# Reshaping a minibinder against nascent polypeptide-associated complex protein

The target is nascent polypeptide-associated complex protein from the TACK group.

Target sequence: MMSRLGVNAKEMSEVKEAVLRTETKEIVIQNPTVTSLEIQGQLIFQIVADSIEEREIQKEEKIVSEAKPQEIPEEDILLVAQQANVSFEEAKKALEETNGDLAQAILMLTSRKG

Starting binder: SDIEIDIDVDGNIVRSEVRLANGISYELEIDLSDPDRISLRIDFFRGDEDTFVEVDVGSGETRRVETDDFTFIATLEDGIRIVAIVILPSN

Backbone model:
């Protein structure tokens, strides 16, 4: 009679965005093609995408009563650039990646120059 | 859209045949025989070329495989929810 059982498969055309959230990253998919299937008590999502966008989840931050500026002082950028012997742009990116931590930014840049 | 998906289930095997534009297609096979460790295989076809990837995903694990032709991501959440993502090439 039926040699195959392809039942309970649904195309979820109403889905506009799929987000997979891990401990460190979000994977965001715009306009995915999503098919769901329920079989034997299990739920399977199949997602086909043309592209993904990955975003880093902000790590735990220490909360302080005085807000720190989001901008990195130019003085700090110049200091890192001078200490690590790199360009202003490279020093700025390193400070952004280390959330304004000068020592970590310098260490990161000097370990790259091997 | 322009994507055709055919899903067939035979016992513990789920087969998804996906036909894309430009003569590209893939087949995803999910073996549910062991609910604590799911086996997935994707065969990707473009013209006369084929490429395949096999992965095993345990409970709470996510596996990601990147090839020149596609990126495949598979996740199993404690034997209940399986997510299989196929990301087509952008470059």
């Amino acid at each position: 009679m039926m040699s195959r059982l392809g039942v309970n498969a649904k195309e979820m055309s109403e889905v506009k965005e799929a987000v997979l959230r891990t401990e460190t990253k979000e994977i965001v998919i715009q306009n995915p093609t999503v098919t769901s299937l329920e079989i034997q008590g299990q739920l399977i999502f199949q997602i086909v995408a043309d592209s993904i966008e990955e975003r880093e989840i902000q790590k735990e931050e220490k909360i302080v009563s005085e807000a720190k500026p989001q901008e990195i002082p130019e003085e700090d950028i110049l200091l890192v650039a001078q200490q690590a012997n790199v360009s202003f742009e490279e020093a700025k990116k390193a400070l952004e990646e280390t959330n304004g931590d000068l020592a970590q930014a310098i260490l990161m840049l000097t370990s790259r120059k091997g | 859209s322009d994507i055709e998906i055919d899903i067939d289930v035979d016992g513990n095997i789920v087969r998804s045949e996906v036909r894309l534009a430009n003569g590209i297609s893939y087949e995803l096979e999910i073996d549910l025989s062991d609910p604590d460790r799911i086996s997935l295989r994707i065969d990707f076809f473009r013209g006369d070329e084929d490429t395949f990837v096999e992965v095993d995903v345990g409970s709470g694990e996510t596996r990601r495989v990147e090839t020149d032709d596609f990126t495949f991501i598979a996740t199993l959440e404690d034997g209940i929810r399986i997510v299989a993502i196929v990301i087509l090439p952008s470059n």

Every structure and effect described here comes from computer modelling, not from measurement.

## N12T/G79N

We begin in the binder's loops, where Asn12 hydrogen-bonds to the target's Gln40, and Gly79 uses its backbone to bond with the target's Gln42. Replacing both is predicted to be neutral. Thr12 only grazes Gln40, while Asn79 keeps the backbone bond, so the Gln40 bond seems dispensable. The starting design remains our reference, the best design so far, on which each variant is built.

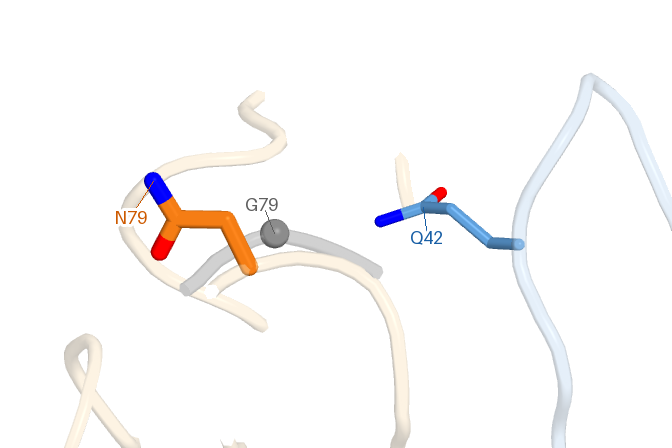
G79N beside the target's Gln42, with the old side chain gray, the new one orange and target residues blue. Only one of the repeated predictions is pictured each time, with dashes for its possible hydrogen bonds; the discussion ignores those that don't recur across predictions.

## I73W/I80V

Binder Ile73 has no steady contact, while Ile80, in the eighth strand, pairs backbones with the target's Leu43. The modelled interaction gets weaker. Trp73 reaches target Leu20 and Ile27, and Val80 rests against Leu43 and Phe45, but the pose shifts. Lost packing elsewhere may outweigh these gains.

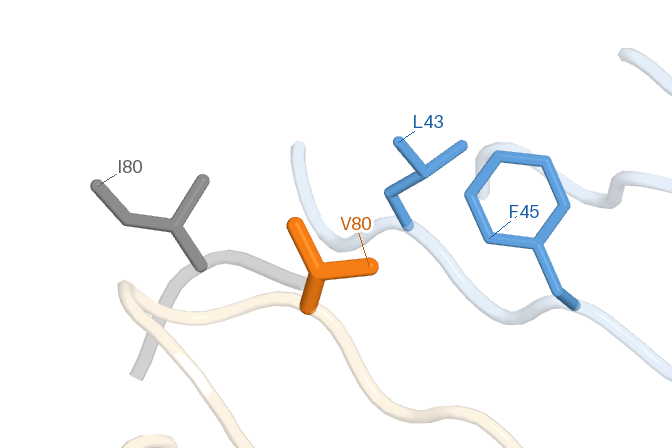
I80V with target Leu43 and Phe45, the old binder laid onto the new pose.

## V18T/L32F/L88F

Binder Val18 brushes the target's Gln46, Leu32 covers its Ile39 and Ile44, and Leu88 touches its Val48 and pairs with Ala49. This variant is less likely to bind, by the model. Thr18 gains a hydrogen bond to Gln46, but both phenylalanines leave those hydrophobic partners, perhaps too bulky for the leucines' places.

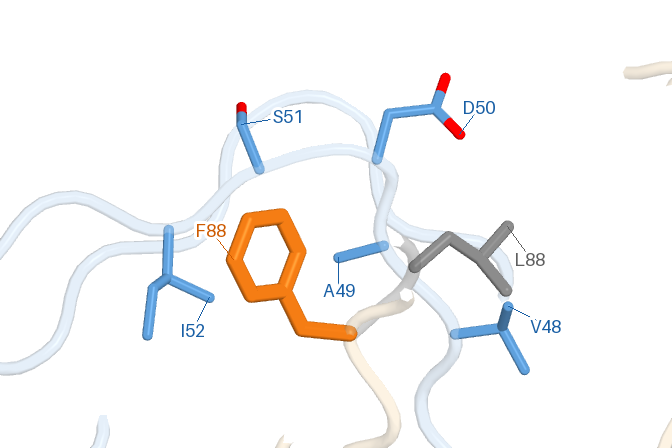
L88F beside target residues Val48 through Ile52.

## S1L/I82W/S90K

Binder Ser1 is free, Ser90 grazes the target's Asp50, and Ile82 pairs with its Leu43 and Phe45 while touching Ile44. The combination is predicted to be deleterious. Neither terminal replacement finds a partner. Trp82 leans on Leu43 and Phe45 without the backbone bonds, suggesting that its large ring disturbs strand pairing.

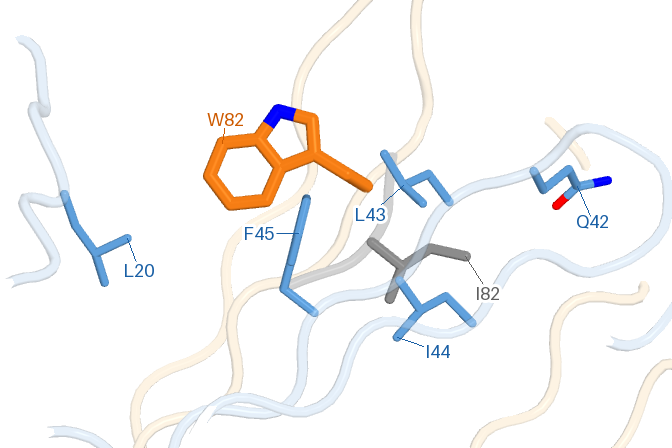
I82W with target Leu20, Gln42, Leu43, Ile44 and Phe45.

## D8E/L28V

In the binder's first strand, Asp8 forms a salt bridge with the target's Arg4; in the third, Leu28 lies against its Gln46. With both replaced, the modelled interaction weakens. No reliable pose emerges, so we cannot trace the cause.

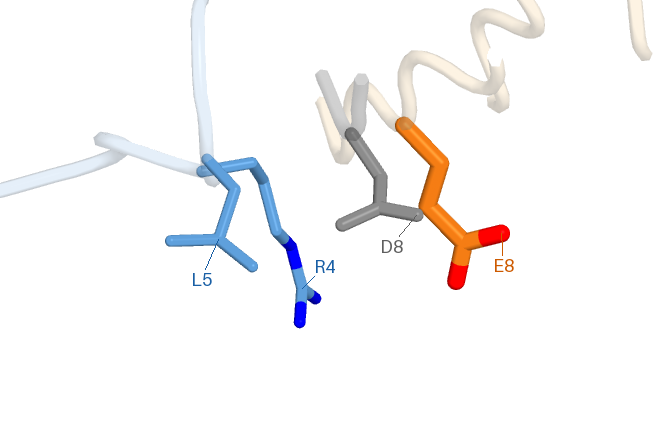
D8E near target Arg4 and Leu5.

## R64N/A84G

Binder Arg64 makes a salt bridge with the target's Glu54, and Ala84 pairs with its Phe45 and Ile47. Binding becomes less likely, by the model, and the binder's placement is uncertain. Glycine's flexibility could loosen the pairing strand, though the charge disappears at the same time.

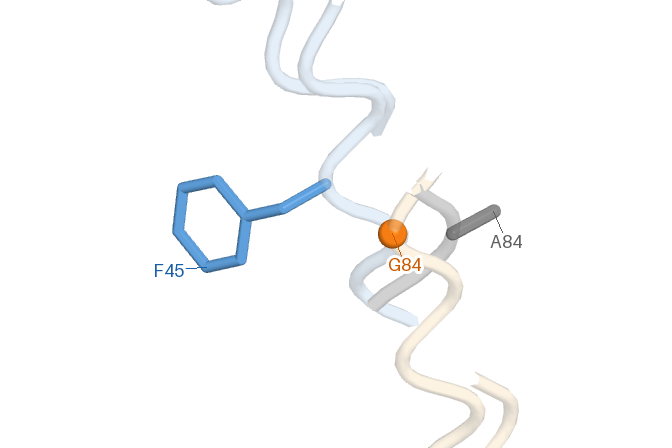
A84G beside target Phe45.

## I3V/D8T/I87P

Binder Ile3 touches the target's Val48, Asp8 bridges to its Arg4, and Ile87 sits against its Ser51 and Ile52. The predicted effect is neutral, and the reference stays. In a shifted pose, Val3 meets target Thr33, Pro87 meets Val48, and Thr8 is free. Apparently the Arg4 salt bridge is not essential.

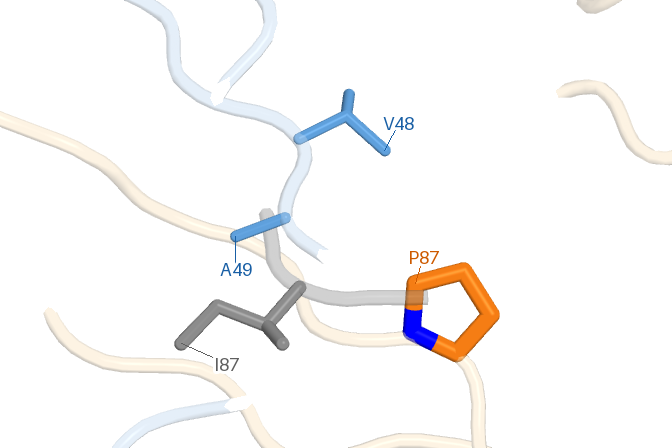
I87P with target Val48 and Ala49, the old binder laid onto the new pose.

## L28I/R64K

We return to binder Leu28, against the target's Gln46, and Arg64, bridged to its Glu54. These conservative replacements are predicted to be deleterious. Ile28 hardly reaches Gln46. Lys64 keeps the bridge but sits near the target's Lys25, so repulsion and poorer packing may both contribute.

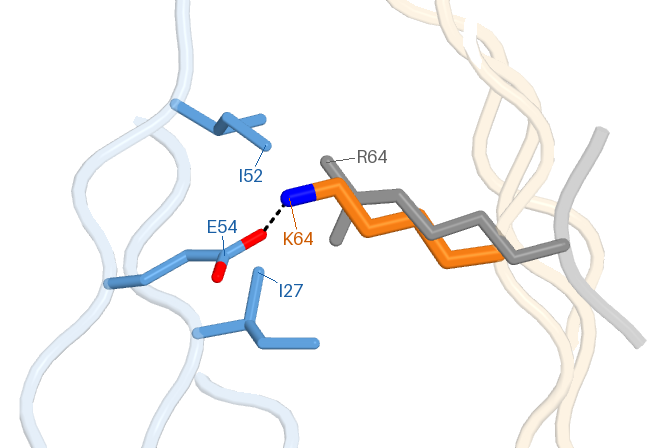
R64K with target Ile27, Ile52 and Glu54.

## S16K/I82H/V86T

Binder Ser16 hydrogen-bonds to the target's Gln46. Ile82 pairs with target Leu43 and Phe45, and Val86 with Ile47 and Ala49. Here the modelled interaction gets much weaker, leaving no trustworthy pose. Plausibly, polar side chains suit this hydrophobic strand badly, and lysine is too long for serine's place.

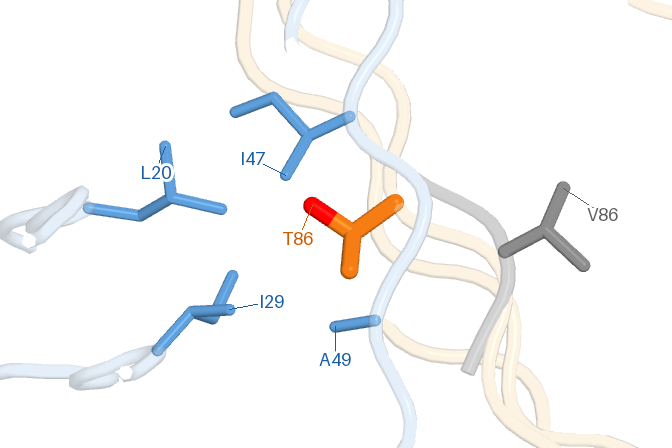
V86T with target Leu20, Ile29, Ile47 and Ala49.

## V9D/I82W

Binder Val9 rests on the target's Ile39, and Ile82 pairs along its Leu43 to Phe45 stretch. By the model, this variant is less likely to bind. The pose moves, Asp9 abandons Ile39 and skims target Ser3, and Trp82 again lacks backbone pairing. Either the new charge or the added bulk could be responsible.

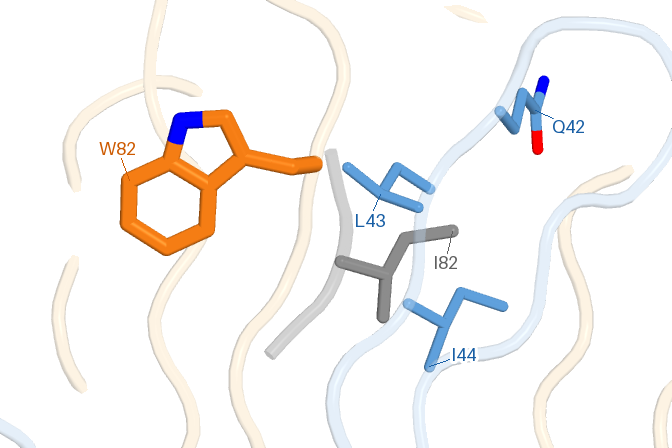
I82W with target Gln42, Leu43 and Ile44.

## L32K/P35N/I87L

Binder Leu32 covers the target's Ile39 and Ile44, Pro35 grazes its Gln42, and Ile87 touches its Ser51 and Ile52. The modelled interaction is essentially unchanged, so nothing carries forward. The pose shifts: Lys32 bonds to target Gln40, Asn35 to Gln42, and Leu87 pairs with Ala49. These gains may simply offset contacts lost elsewhere.

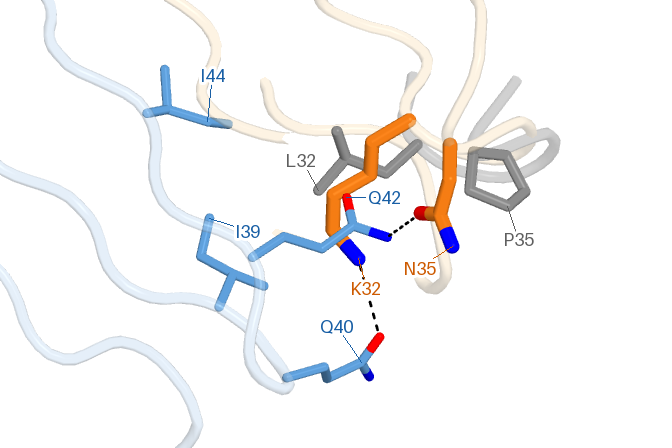
L32K and P35N with target Ile39, Gln40, Gln42 and Ile44.

## Y26Q/I38V/R64I

Binder Tyr26 hydrogen-bonds to the target's Gln46 and lies on its Val48. Ile38 brushes target Gln42, and Arg64 bridges to Glu54. The set is predicted to be deleterious, with no dependable pose. Glutamine lacks tyrosine's broad packing surface, which is one possible explanation.

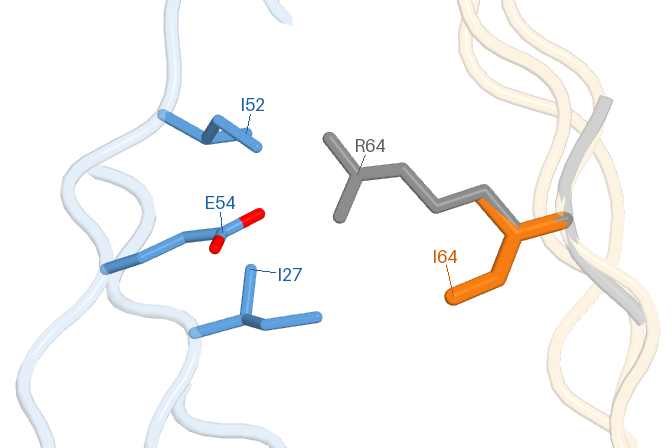
R64I with target Ile27, Ile52 and Glu54, the variant laid onto the earlier design's pose.

## R64M/R81L/I87P

Binder Arg64 bridges to the target's Glu54, Arg81 lies on its Phe45, and Ile87 meets its Ser51 and Ile52. Binding is about as likely as before, by the model, and we keep the reference. The pose shifts, and Leu81 takes over Ile82's pairing with target Leu43 and Phe45. Met64 touches target Lys25 and Ile27, while Pro87 retains little contact, so gains and losses may cancel.

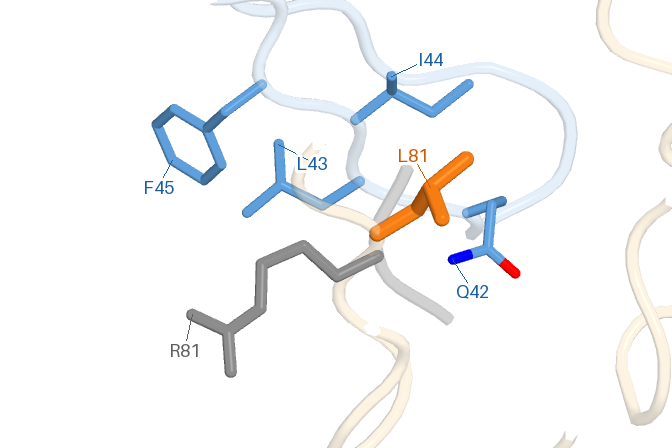
R81L beside target residues Gln42 through Phe45.

## I5T/I7M

Both residues sit in the binder's first strand. Ile5 only grazes the target's Thr33, Thr35 and Gln46, and Ile7 its Ala9, Thr35 and Leu37. The modelled interaction gets stronger, and this variant becomes the reference.

Thr5 still touches lightly. Met7, however, packs against target Thr35, Leu37 and Gln46, and pairs its backbone with Arg4 and Gly6. Its long, flexible side chain probably fills space that isoleucine could not, helping secure the target's N-terminal segment, though the two replacements are not tested separately.

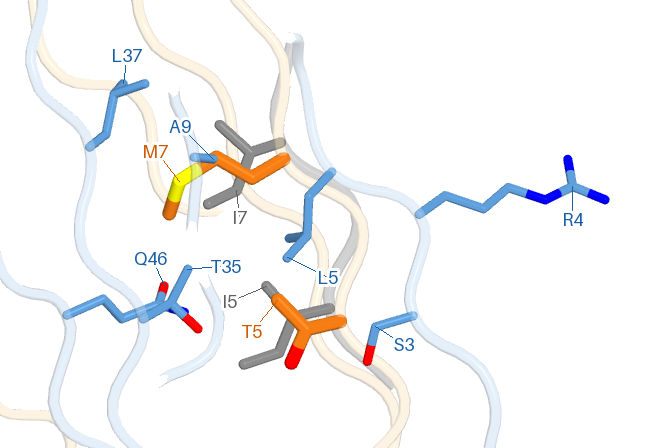
I7M and I5T with target Ser3, Arg4, Leu5, Ala9, Thr35, Leu37 and Gln46.

## E4W/L28V/A84F

Binder Glu4 is free, Leu28 now just brushes the target's Gln46, and Ala84 pairs with its Phe45 and Ile47. The variant is predicted to be deleterious. Trp4 and Val28 have no steady partners. Phe84 keeps the pairing and presses on target Ile44 and Gln46, possibly crowding out binder Met7 and Leu32, which lose those contacts.

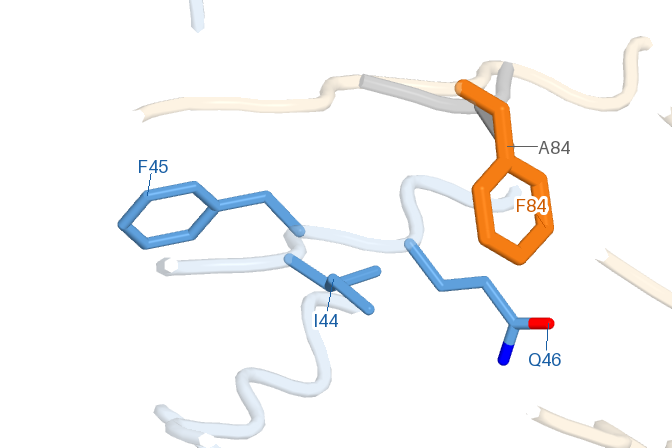
A84F with target Ile44, Phe45 and Gln46.

## E4S/I87L

Binder Glu4 has no steady partner, while Ile87 nestles against the target's Asp50, Ser51 and Ile52. Binding is less likely, by the model. Ser4 stays free, and Leu87 merely skims target Val48 through Asp50. Lost packing may matter here, although I87L was tolerated earlier alongside other replacements.

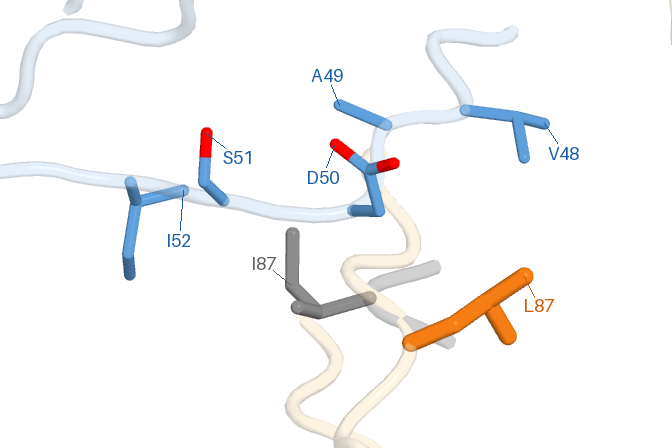
I87L beside target residues Val48 through Ile52.

## T62L/R81L

Binder Thr62, in the sixth strand, makes no steady contact, and Arg81 lies on the target's Phe45. This pair is predicted to be beneficial and gives us a new reference.

Leu62 just reaches target Thr22. Leu81 pairs with target Leu43 and Phe45 and packs on Ile44, while binder Ile80 now covers Leu43 and Phe45. The strand appears to slip by one residue, with leucine suiting the hydrophobic site that Ile82 held. Since R81L also appeared in a neutral variant, its value may depend on context.

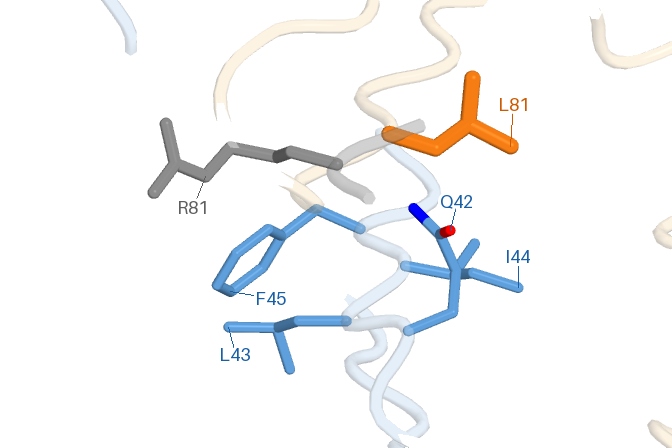
R81L with target Gln42, Leu43, Ile44 and Phe45.

## D8T/R41E

In this reference, neither binder Asp8 nor Arg41 holds a steady target contact. The replacements are neutral in the prediction and are not kept. Thr8 and Glu41 are equally unengaged, which probably explains the indifference.

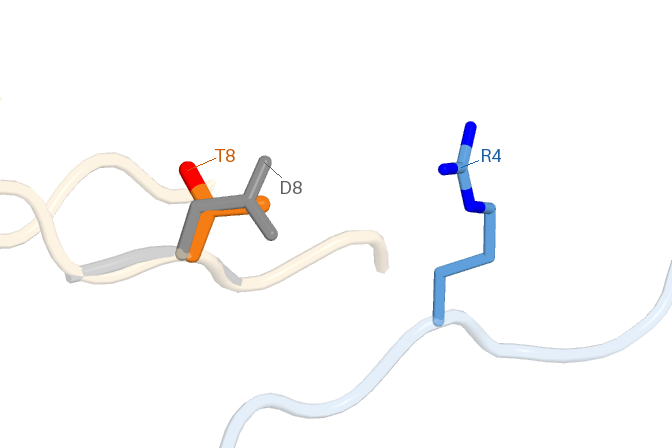
D8T near target Arg4.

## D50E/R64E/A84V

Binder Asp50 is free. Arg64 bridges to the target's Glu54 but lies near its Lys25, and Ala84 now faces its Ile29 and Ile47, hardly reaching them. This variant is more likely to bind, by the model, and becomes the reference.

Glu50 stays free. Glu64 bridges to Lys25 but lies near Glu54, exchanging one attraction and repulsion for another. Val84 packs on Ile29 and Ile47. Filling that hydrophobic gap is a plausible source of the gain, though no variant isolates it.

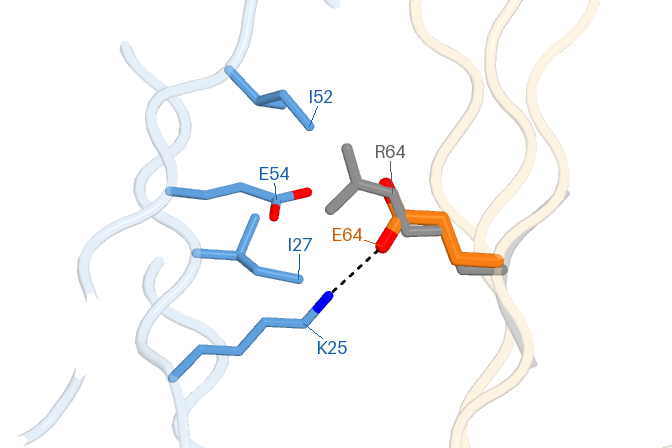
R64E with target Lys25, Ile27, Ile52 and Glu54.

## The resulting design

The best design overall carries I5T/I7M/D50E/T62L/R64E/R81L/A84V. Its modelled interaction is far stronger than that of the starting binder, and its interface is confidently predicted.

Final binder: SDIETDMDVDGNIVRSEVRLANGISYELEIDLSDPDRISLRIDFFRGDEETFVEVDVGSGELREVETDDFTFIATLEDGILIVVIVILPSN

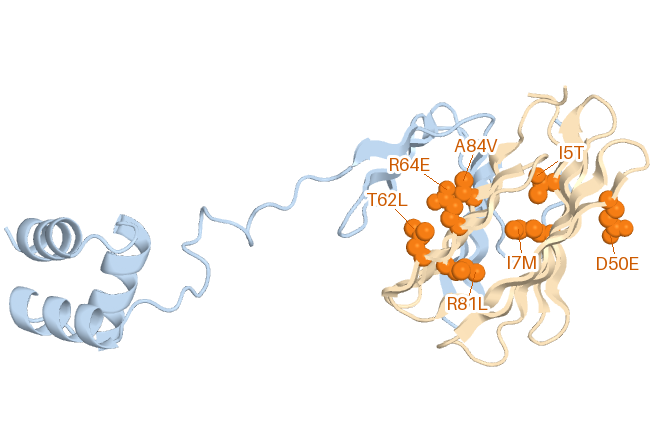
The final complex, target pale blue and binder pale orange, with side chains that differ from the start as orange spheres.

## What this target wants

Above all, the predictions favor a hydrophobic strand paired along the target's Leu43 to Ala49. Binder Gly79, Leu81, Val83, Ile85 and Ile87 supply the backbone bonds. Between them, Ile80, Ile82, Val84 and Val86 cover target Leu20, Ile29, Phe45, Ile47 and Ile52. Medium-sized aliphatic side chains suit this strand; variants bringing in aromatic rings, polar groups or glycine at positions 82 to 86 fare worse in the model.

The predictions also favor a second anchor, where binder Thr5 and Met7 pair with the target's N-terminal segment. A long, flexible side chain at position 7, with Val9 and Val14 nearby, covers target Leu37. Binder Ser16 and Tyr26 offer hydroxyls to target Gln46, and Leu32 covers Ile44. Leu28 is worth keeping, since every variant replacing it is predicted to be deleterious.

Charge appears secondary. Binder position 64 sits between the target's oppositely charged Lys25 and Glu54, with glutamate in the best design, and the salt bridge from position 8 seems expendable. In these predictions, backbone pairing and well-fitted hydrophobic packing come first.